A tryptophan on a β-strand marks this site on a SUKH superfamily protein from Actinomycetes. Around it lie a phenylalanine, a valine, several arginines and a leucine-bearing loop, all facing a 71-residue minibinder with two main helices. Every structure and binding effect described here is computed, and nothing has been measured.

Target sequence: MWRDLIEGICDDADFGTPAAQREIDAAARAVGSPLPDDLSSLLMECGEVTAWYGTPYVWSANRIADENVKMYTDQAMADLYLPFEGLLFFGDNGGGDRFAFVMRGGRNHIFVWEHESDSRRWVAGGLEDYLWRSLTDGGDSWYQET

Starting binder: MKGLSKEEKKEAKKAMKKDLKVLNDAYFDEVFGIIDKTAKGLLSVKEMRKALKEFNEKHNKLVEEIREKYS

Folding the sequences together gives this model.
Amino acid sequence: MWRDLIEGICDDADFGTPAAQREIDAAARAVGSPLPDDLSSLLMECGEVTAWYGTPYVWSANRIADENVKMYTDQAMADLYLPFEGLLFFGDNGGGDRFAFVMRGGRNHIFVWEHESDSRRWVAGGLEDYLWRSLTDGGDSWYQET
Amino acid sequence: MKGLSKEEKKEAKKAMKKDLKVLNDAYFDEVFGIIDKTAKGLLSVKEMRKALKEFNEKHNKLVEEIREKYS
């Protein structure tokens, strides 16, 4: 399902080891919220999604756990940026910008954190929309123009 | 102006974060308002996308203005 969709958009996409349920549960504990259902099912089918010379469009479950804990707890980040609590980061553009769900309200919409400006803004209506827009573009224009 | 001490730079960064927080809180309120109206059927998906694109353009300009104010 997710694998076929992604390969249909970008035939050179690479996947990781499918996540075990325990890894999904550990990521949810680390971020303090259940993962969105679409993200969980993608991770359990695909493991992660990289494309376009190694850009990590969707991180592995273990990386999601590790990166969100760093974003929430690193004091150097807290000195530079507004707090990240409430954002569930799951991928990046390869250049410092990161993509997130908002954990409140059960919503599947996707936002970008742009690291140079610290902006947090809407870019896609769900995980499928995000994959379609980002993988067809392969660069940054898709979210910078949104 | 541009010869700020370390203490003055720290205070300027703190002031910038406060302005960005106000802007981001207002942005999220508007965005979730539009998303909720769409979920209730009061906006089409096309209308939602148009409104969110317009707010993103406005938000980006305001973020740039705040960052330039403190640069």

Residues numbered 78 and above belong to the target, including that tryptophan, Trp122; lower numbers refer to the binder. Each trial makes one or more swaps in the incumbent, the best design so far, and is judged against it.

Trial 1 is F32H, and predicted binding is sharply reduced. Phe32, on the first helix, rests against the target's Val102 and Phe111, whereas the histidine variant finds no reliable pose. A smaller, polar ring probably suits this greasy patch poorly.

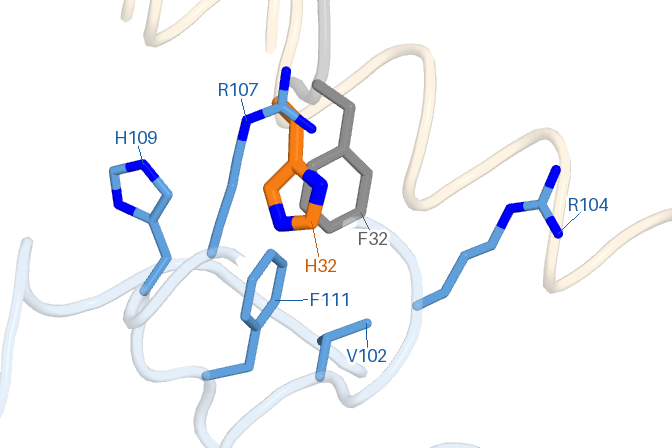
F32H near Val102 and Phe111, with the old side chain gray, the new one orange and target residues blue. In every panel, a dashed line is a polar contact in that particular model; the text goes by what most predictions agree on, which may be fewer bonds.

In trial 2, Y27L/I35R/H59W ranks far lower. Tyr27 lies against Arg121 and hydrogen-bonds to the Trp122 backbone, Ile35 touches His109, and His59 grazes Ser119 and Arg120. Leucine cannot make that side-chain hydrogen bond, but with three swaps and no dependable pose, the blame cannot be assigned.

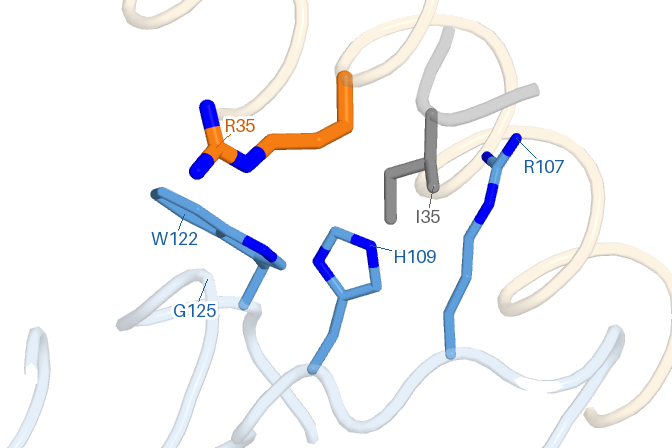
I35R with Arg107, His109 and Trp122.

L20N, trial 3, is predicted to diminish binding greatly. Leu20 only brushes Leu82, yet the model cannot place the variant with confidence. So light a contact hardly explains this; asparagine, a poor helix former, may unsettle the binder itself.

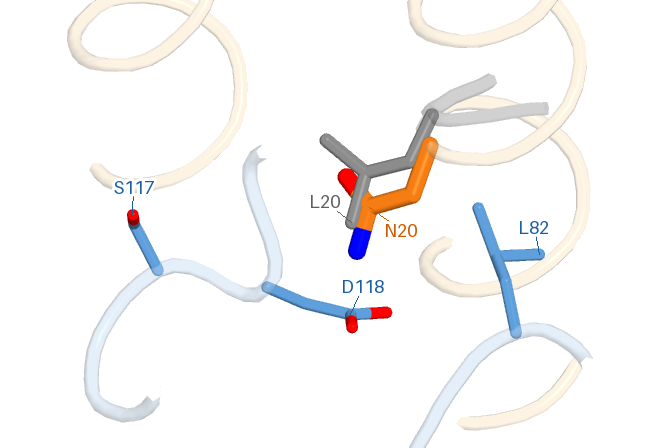
L20N near Leu82, with the variant laid onto the earlier pose.

With N60W in trial 4, the modelled interaction gets much weaker. Asn60, on the second helix, hydrogen-bonds to Arg121. Tryptophan yields no convincing complex, perhaps because its bulk cannot fit where a small amide does.

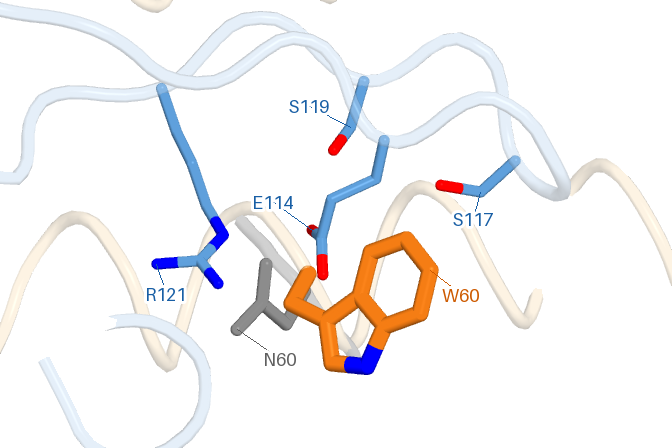
N60W near Ser119 and Arg121, with the variant laid onto the earlier pose.

Trial 5 tries Y27Q, which ranks far lower. The pose becomes uncertain without Tyr27. Glutamine can form hydrogen bonds, but it presumably lacks the reach and flat face to engage the Trp122 backbone while lying against Arg121.

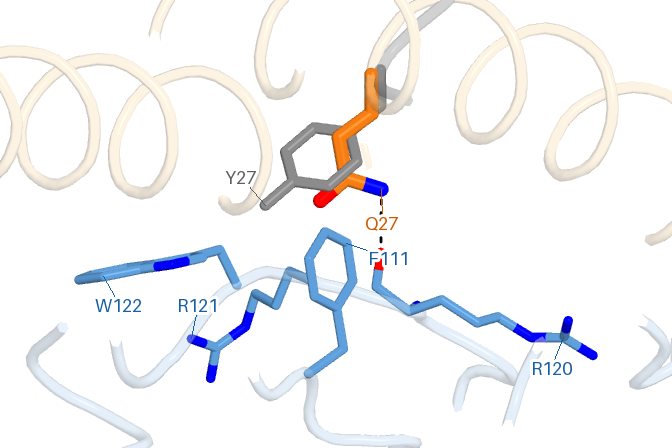
Y27Q with Arg120, Arg121 and Trp122.

Trial 6, L20H, reduces predicted binding. Histidine packs against Leu82 and Pro83, more contact than leucine makes, but Lys17 loses its bond to the Tyr81 backbone and Arg67 its packing on Ser117. The local gain apparently costs more elsewhere.

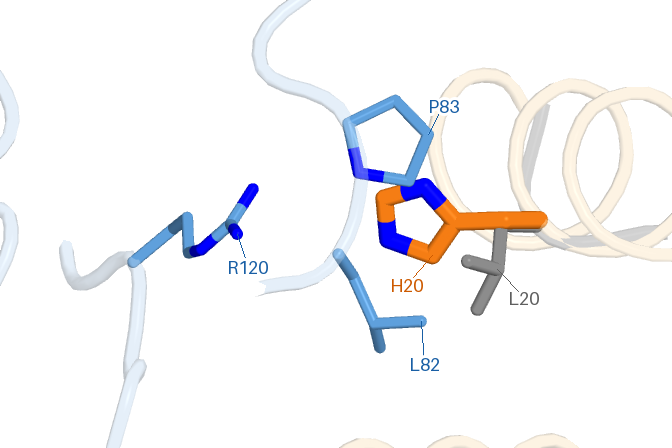
L20H with Leu82 and Pro83, the old binder laid onto the new pose.

K17I in trial 7 ranks higher and becomes the incumbent. Lysine's hydrogen bonds to the backbone of Ala78 and Tyr81 disappear, and isoleucine merely skims Pro83. The pose shifts: Lys13 pairs with Asp79 and Leu20 settles on Leu82 and Pro83, while Tyr27 leaves Arg121 and Trp122 and Arg49 leaves Asp129. Any benefit seems to come from this rearrangement rather than from isoleucine's own contact.

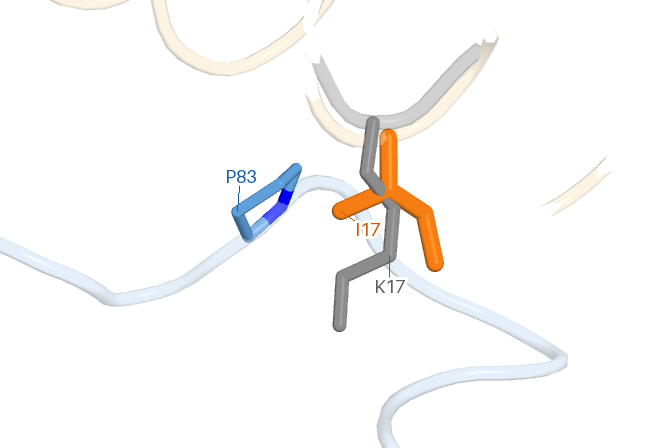
K17I near Pro83, the old binder laid onto the new pose.

Trial 8 brings F28E, and the modelled interaction weakens greatly. Phe28 packs among Leu87, Val102, Phe111 and Arg120. Glutamate instead forms a salt bridge with Arg104, and the binder shifts. An ion pair appears to be poor compensation for a well-surrounded aromatic ring.

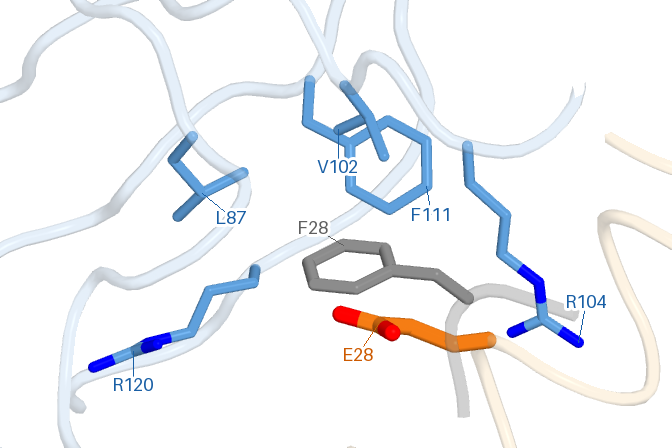
F28E with Leu87, Val102, Arg104, Phe111 and Arg120.

For K21W, trial 9, predicted binding falls steeply. Both side chains lie against Pro83 and Glu85, but only lysine can make a salt bridge with the glutamate. Leu20 and Asn24 also lose hold of Pro83, suggesting that the large ring disturbs its neighbors.

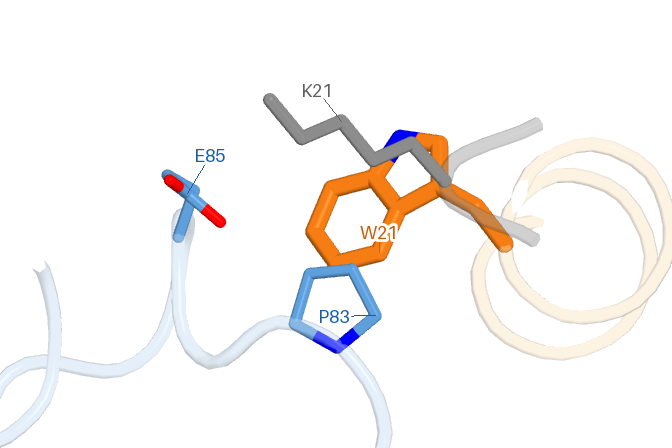
K21W beside Pro83 and Glu85.

Trial 10 combines F28K/I35V/R67K and ranks much lower. No trustworthy pose emerges. Phe28 loses its ring, the residue touching His109 and Trp122 is shortened, and Arg67, now barely reaching Tyr81 and Leu82, becomes lysine. A charge at position 28 is a plausible culprit, though it is not isolated here.

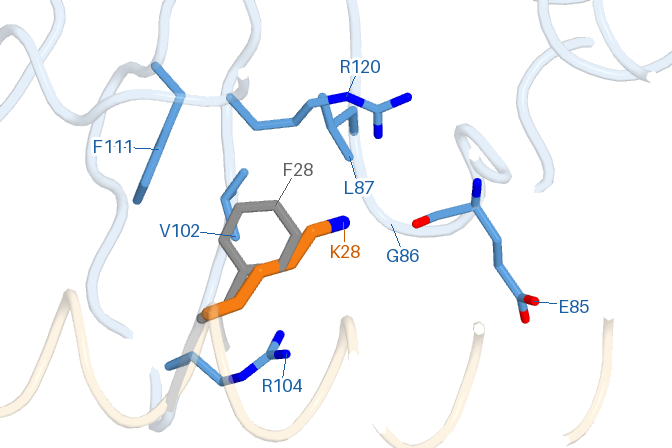
F28K near Val102, Phe111 and Arg120, with the variant laid onto the earlier pose.

R67H, trial 11, is predicted to boost binding and is carried forward. Where arginine only grazes the loop at Leu82, histidine packs on Ser117 and hydrogen-bonds to its backbone. The pose shifts again, returning Tyr27 to Arg121 and bringing Lys21 and Asn24 onto Leu82, while the Lys13–Asp79 pair breaks. The compact ring may anchor this end of the second helix.

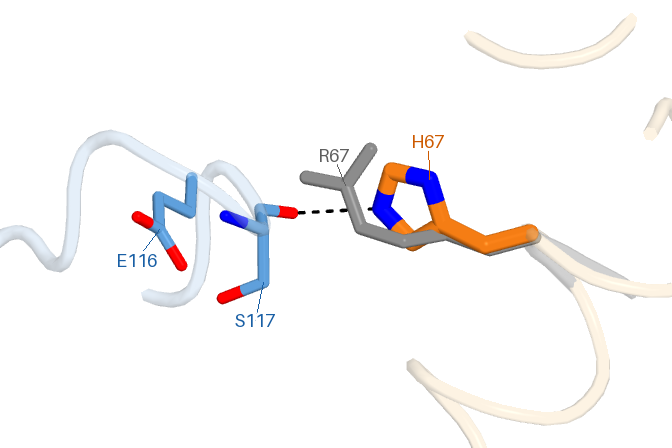
R67H with Glu116 and Ser117, the old binder laid onto the new pose.

Trial 12 makes H67K, and the design ranks far lower. Lysine gives up Ser117 for a faint touch on Leu82, and the binder slides back toward its previous pose. This supports the idea that histidine holds Ser117 more dependably than a long, flexible cation.

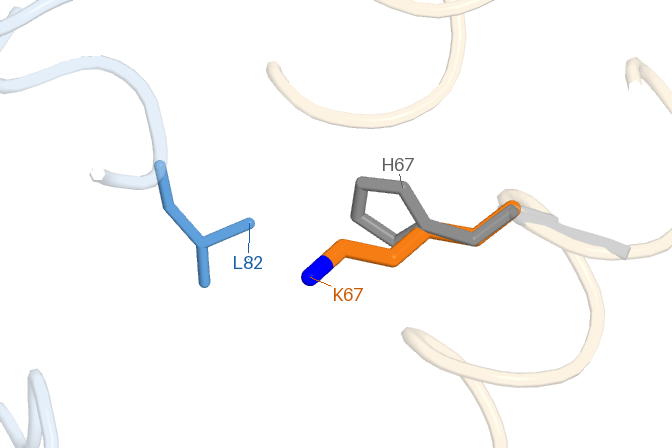
H67K near Leu82, the old binder laid onto the new pose.

With V31I/F32Q/N56I in trial 13, predicted binding is heavily reduced. In the incumbent, Val31 touches Phe111, Phe32 spreads across Val102, Arg104, Gly105, Gly106 and Phe111, and Asn56 hydrogen-bonds to the backbone of Trp122 and Thr146. The variant has no credible placement. Losing either the ring or the amide could be responsible.

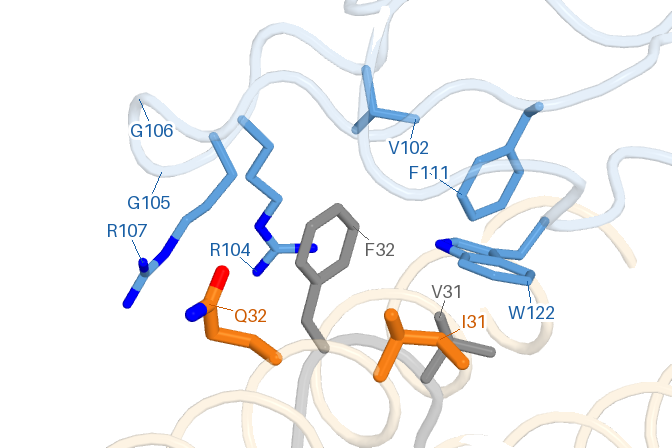
F32Q and V31I with Val102, Arg104, Phe111 and Trp122.

In trial 14, K13L/I17K/H59Y strengthens the modelled interaction and takes over as incumbent. Leu13 sits more loosely by Leu80 than lysine does. The restored Lys17, unlike the barely engaged isoleucine, bonds to the backbone of Ala78 and Asp79 and lies along Leu80, Tyr81 and Leu82. Tyr59 turns histidine's glancing contact into packing on Ser119, Arg120 and Arg121, with a hydrogen bond to the Arg120 backbone. Asp36 also gains a salt bridge to Arg104. Lys17 and Tyr59 both look helpful, but their shares cannot be separated.

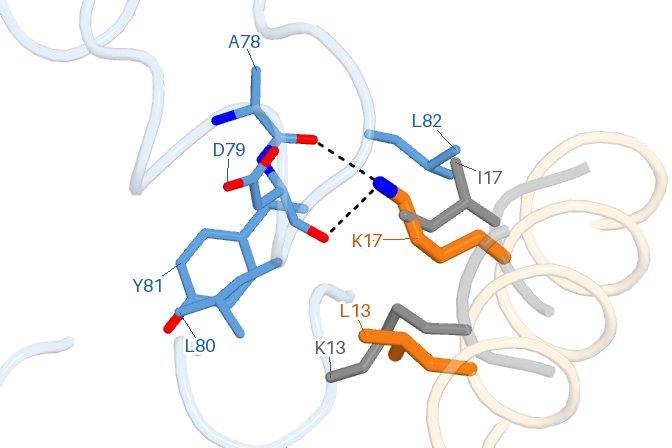
I17K and K13L beside the stretch from Ala78 to Leu82.

E30K, trial 15, leaves predicted binding essentially unchanged, so the incumbent stays. Neither side chain has a lasting contact with the target, which probably explains why charge reversal is tolerated. Nearby, Asp29 replaces Asp36 as the partner of Arg104.

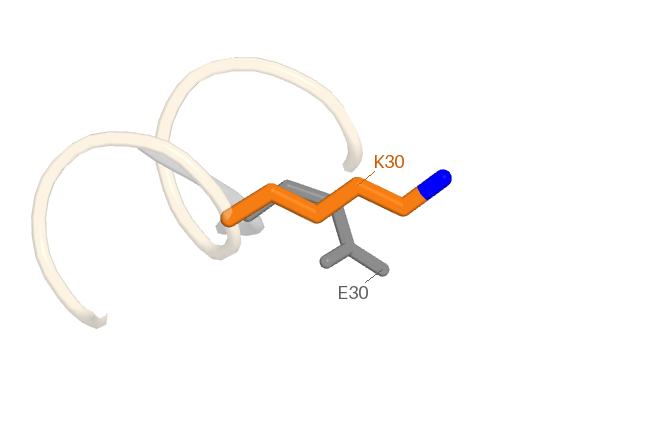
E30K, with no target residue close enough to draw.

Trial 16, K17W/Y27V/F32Q, ranks far lower. Trp17 still packs near Leu80 and Leu82 but lacks lysine's backbone bonds. Val27 loses Arg121 and Trp122, and Gln32 trades packing on Val102 and Arg104 for a bond to the Gly106 backbone. Any of these losses could contribute.

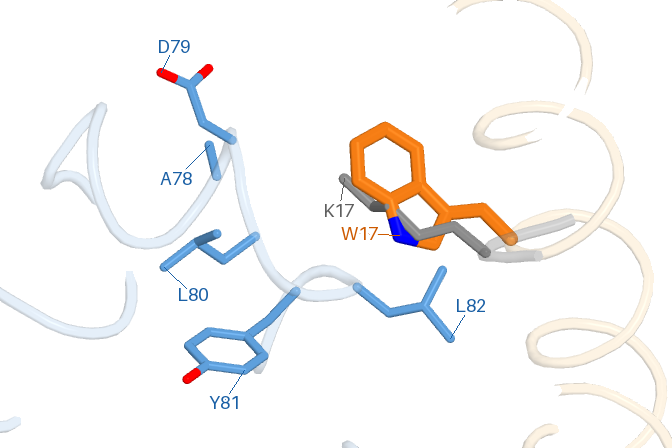
K17W beside the stretch from Ala78 to Leu82.

After L52I in trial 17, the ranking hardly moves, and the swap is not kept. Both isomers pack on Trp122, so this position seems to accept either branching pattern.

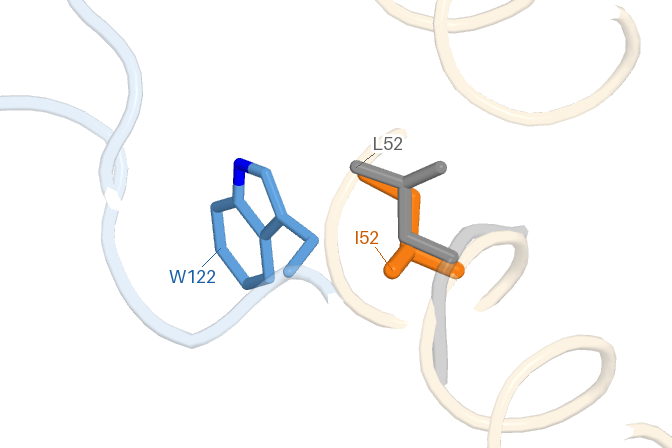
L52I against Trp122.

Trial 18 introduces L42E/M48Q/R49E, with predicted binding about level; the incumbent remains. Position 42, in the binder's loop, stays clear of the target, and Gln48 touches His109 less than methionine does. Arg49 pairs with Asp129 but sits near the like-charged Arg133; glutamate pairs with Arg133 instead and still packs on Trp122. This mixed-charge patch seems to offer a partner to either sign.

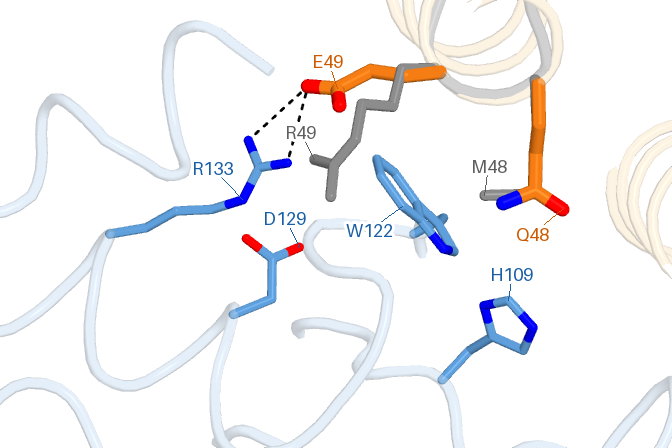
R49E and M48Q with His109, Trp122, Asp129 and Arg133.

F28K/F32M/R49F, trial 19, is predicted to diminish binding severely. Lys28 abandons Phe111 and Arg120, Met32 keeps Arg104 but loses Val102, and Phe49 retains Trp122 without a salt bridge. Removing both first-helix phenylalanines is the likeliest cause, given the earlier single swaps at those positions.

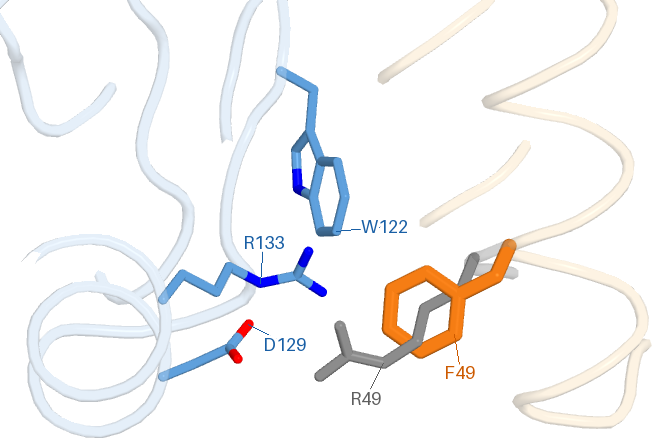
R49F with Trp122, Asp129 and Arg133.

The best design is therefore the one from trial 14. It differs from the start by K13L/H59Y/R67H, with position 17 back at lysine. It ranks far higher than the starting binder, and its interface is modelled with confidence.

Final binder: MKGLSKEEKKEALKAMKKDLKVLNDAYFDEVFGIIDKTAKGLLSVKEMRKALKEFNEKYNKLVEEIHEKYS

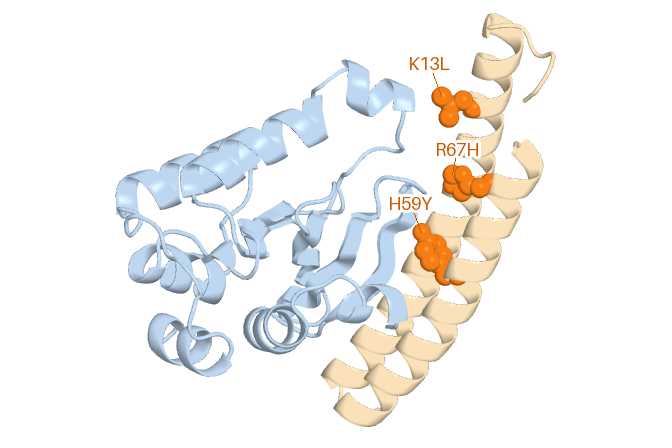
The final complex, with the target pale blue, the binder pale orange and side chains that differ from the start as orange spheres.

For this target, the predictions favor three aromatic anchors on the first helix: Tyr27 against Arg121 and the Trp122 backbone, Phe28 against Phe111 and Arg120, and Phe32 against Val102 and Arg104. Lys21 rests on the Leu82 loop. Lys17 reaches nearby backbone in the best design, although isoleucine ranks higher there in an earlier setting.

On the second helix, they favor a branched hydrophobic residue at 52 against Trp122, a small amide at 60 for Arg121, and histidine at 67 for Ser117. Asn56 and Tyr59 add backbone hydrogen bonds along the target's strand, though neither is tested alone. Position 30 tolerates charge reversal, as does 49 in combination with other swaps.

The swaps to avoid, by these predictions, put polar or charged residues in place of the aromatic anchors, asparagine or histidine at 20, tryptophan at 21 or 60, or lysine at 67.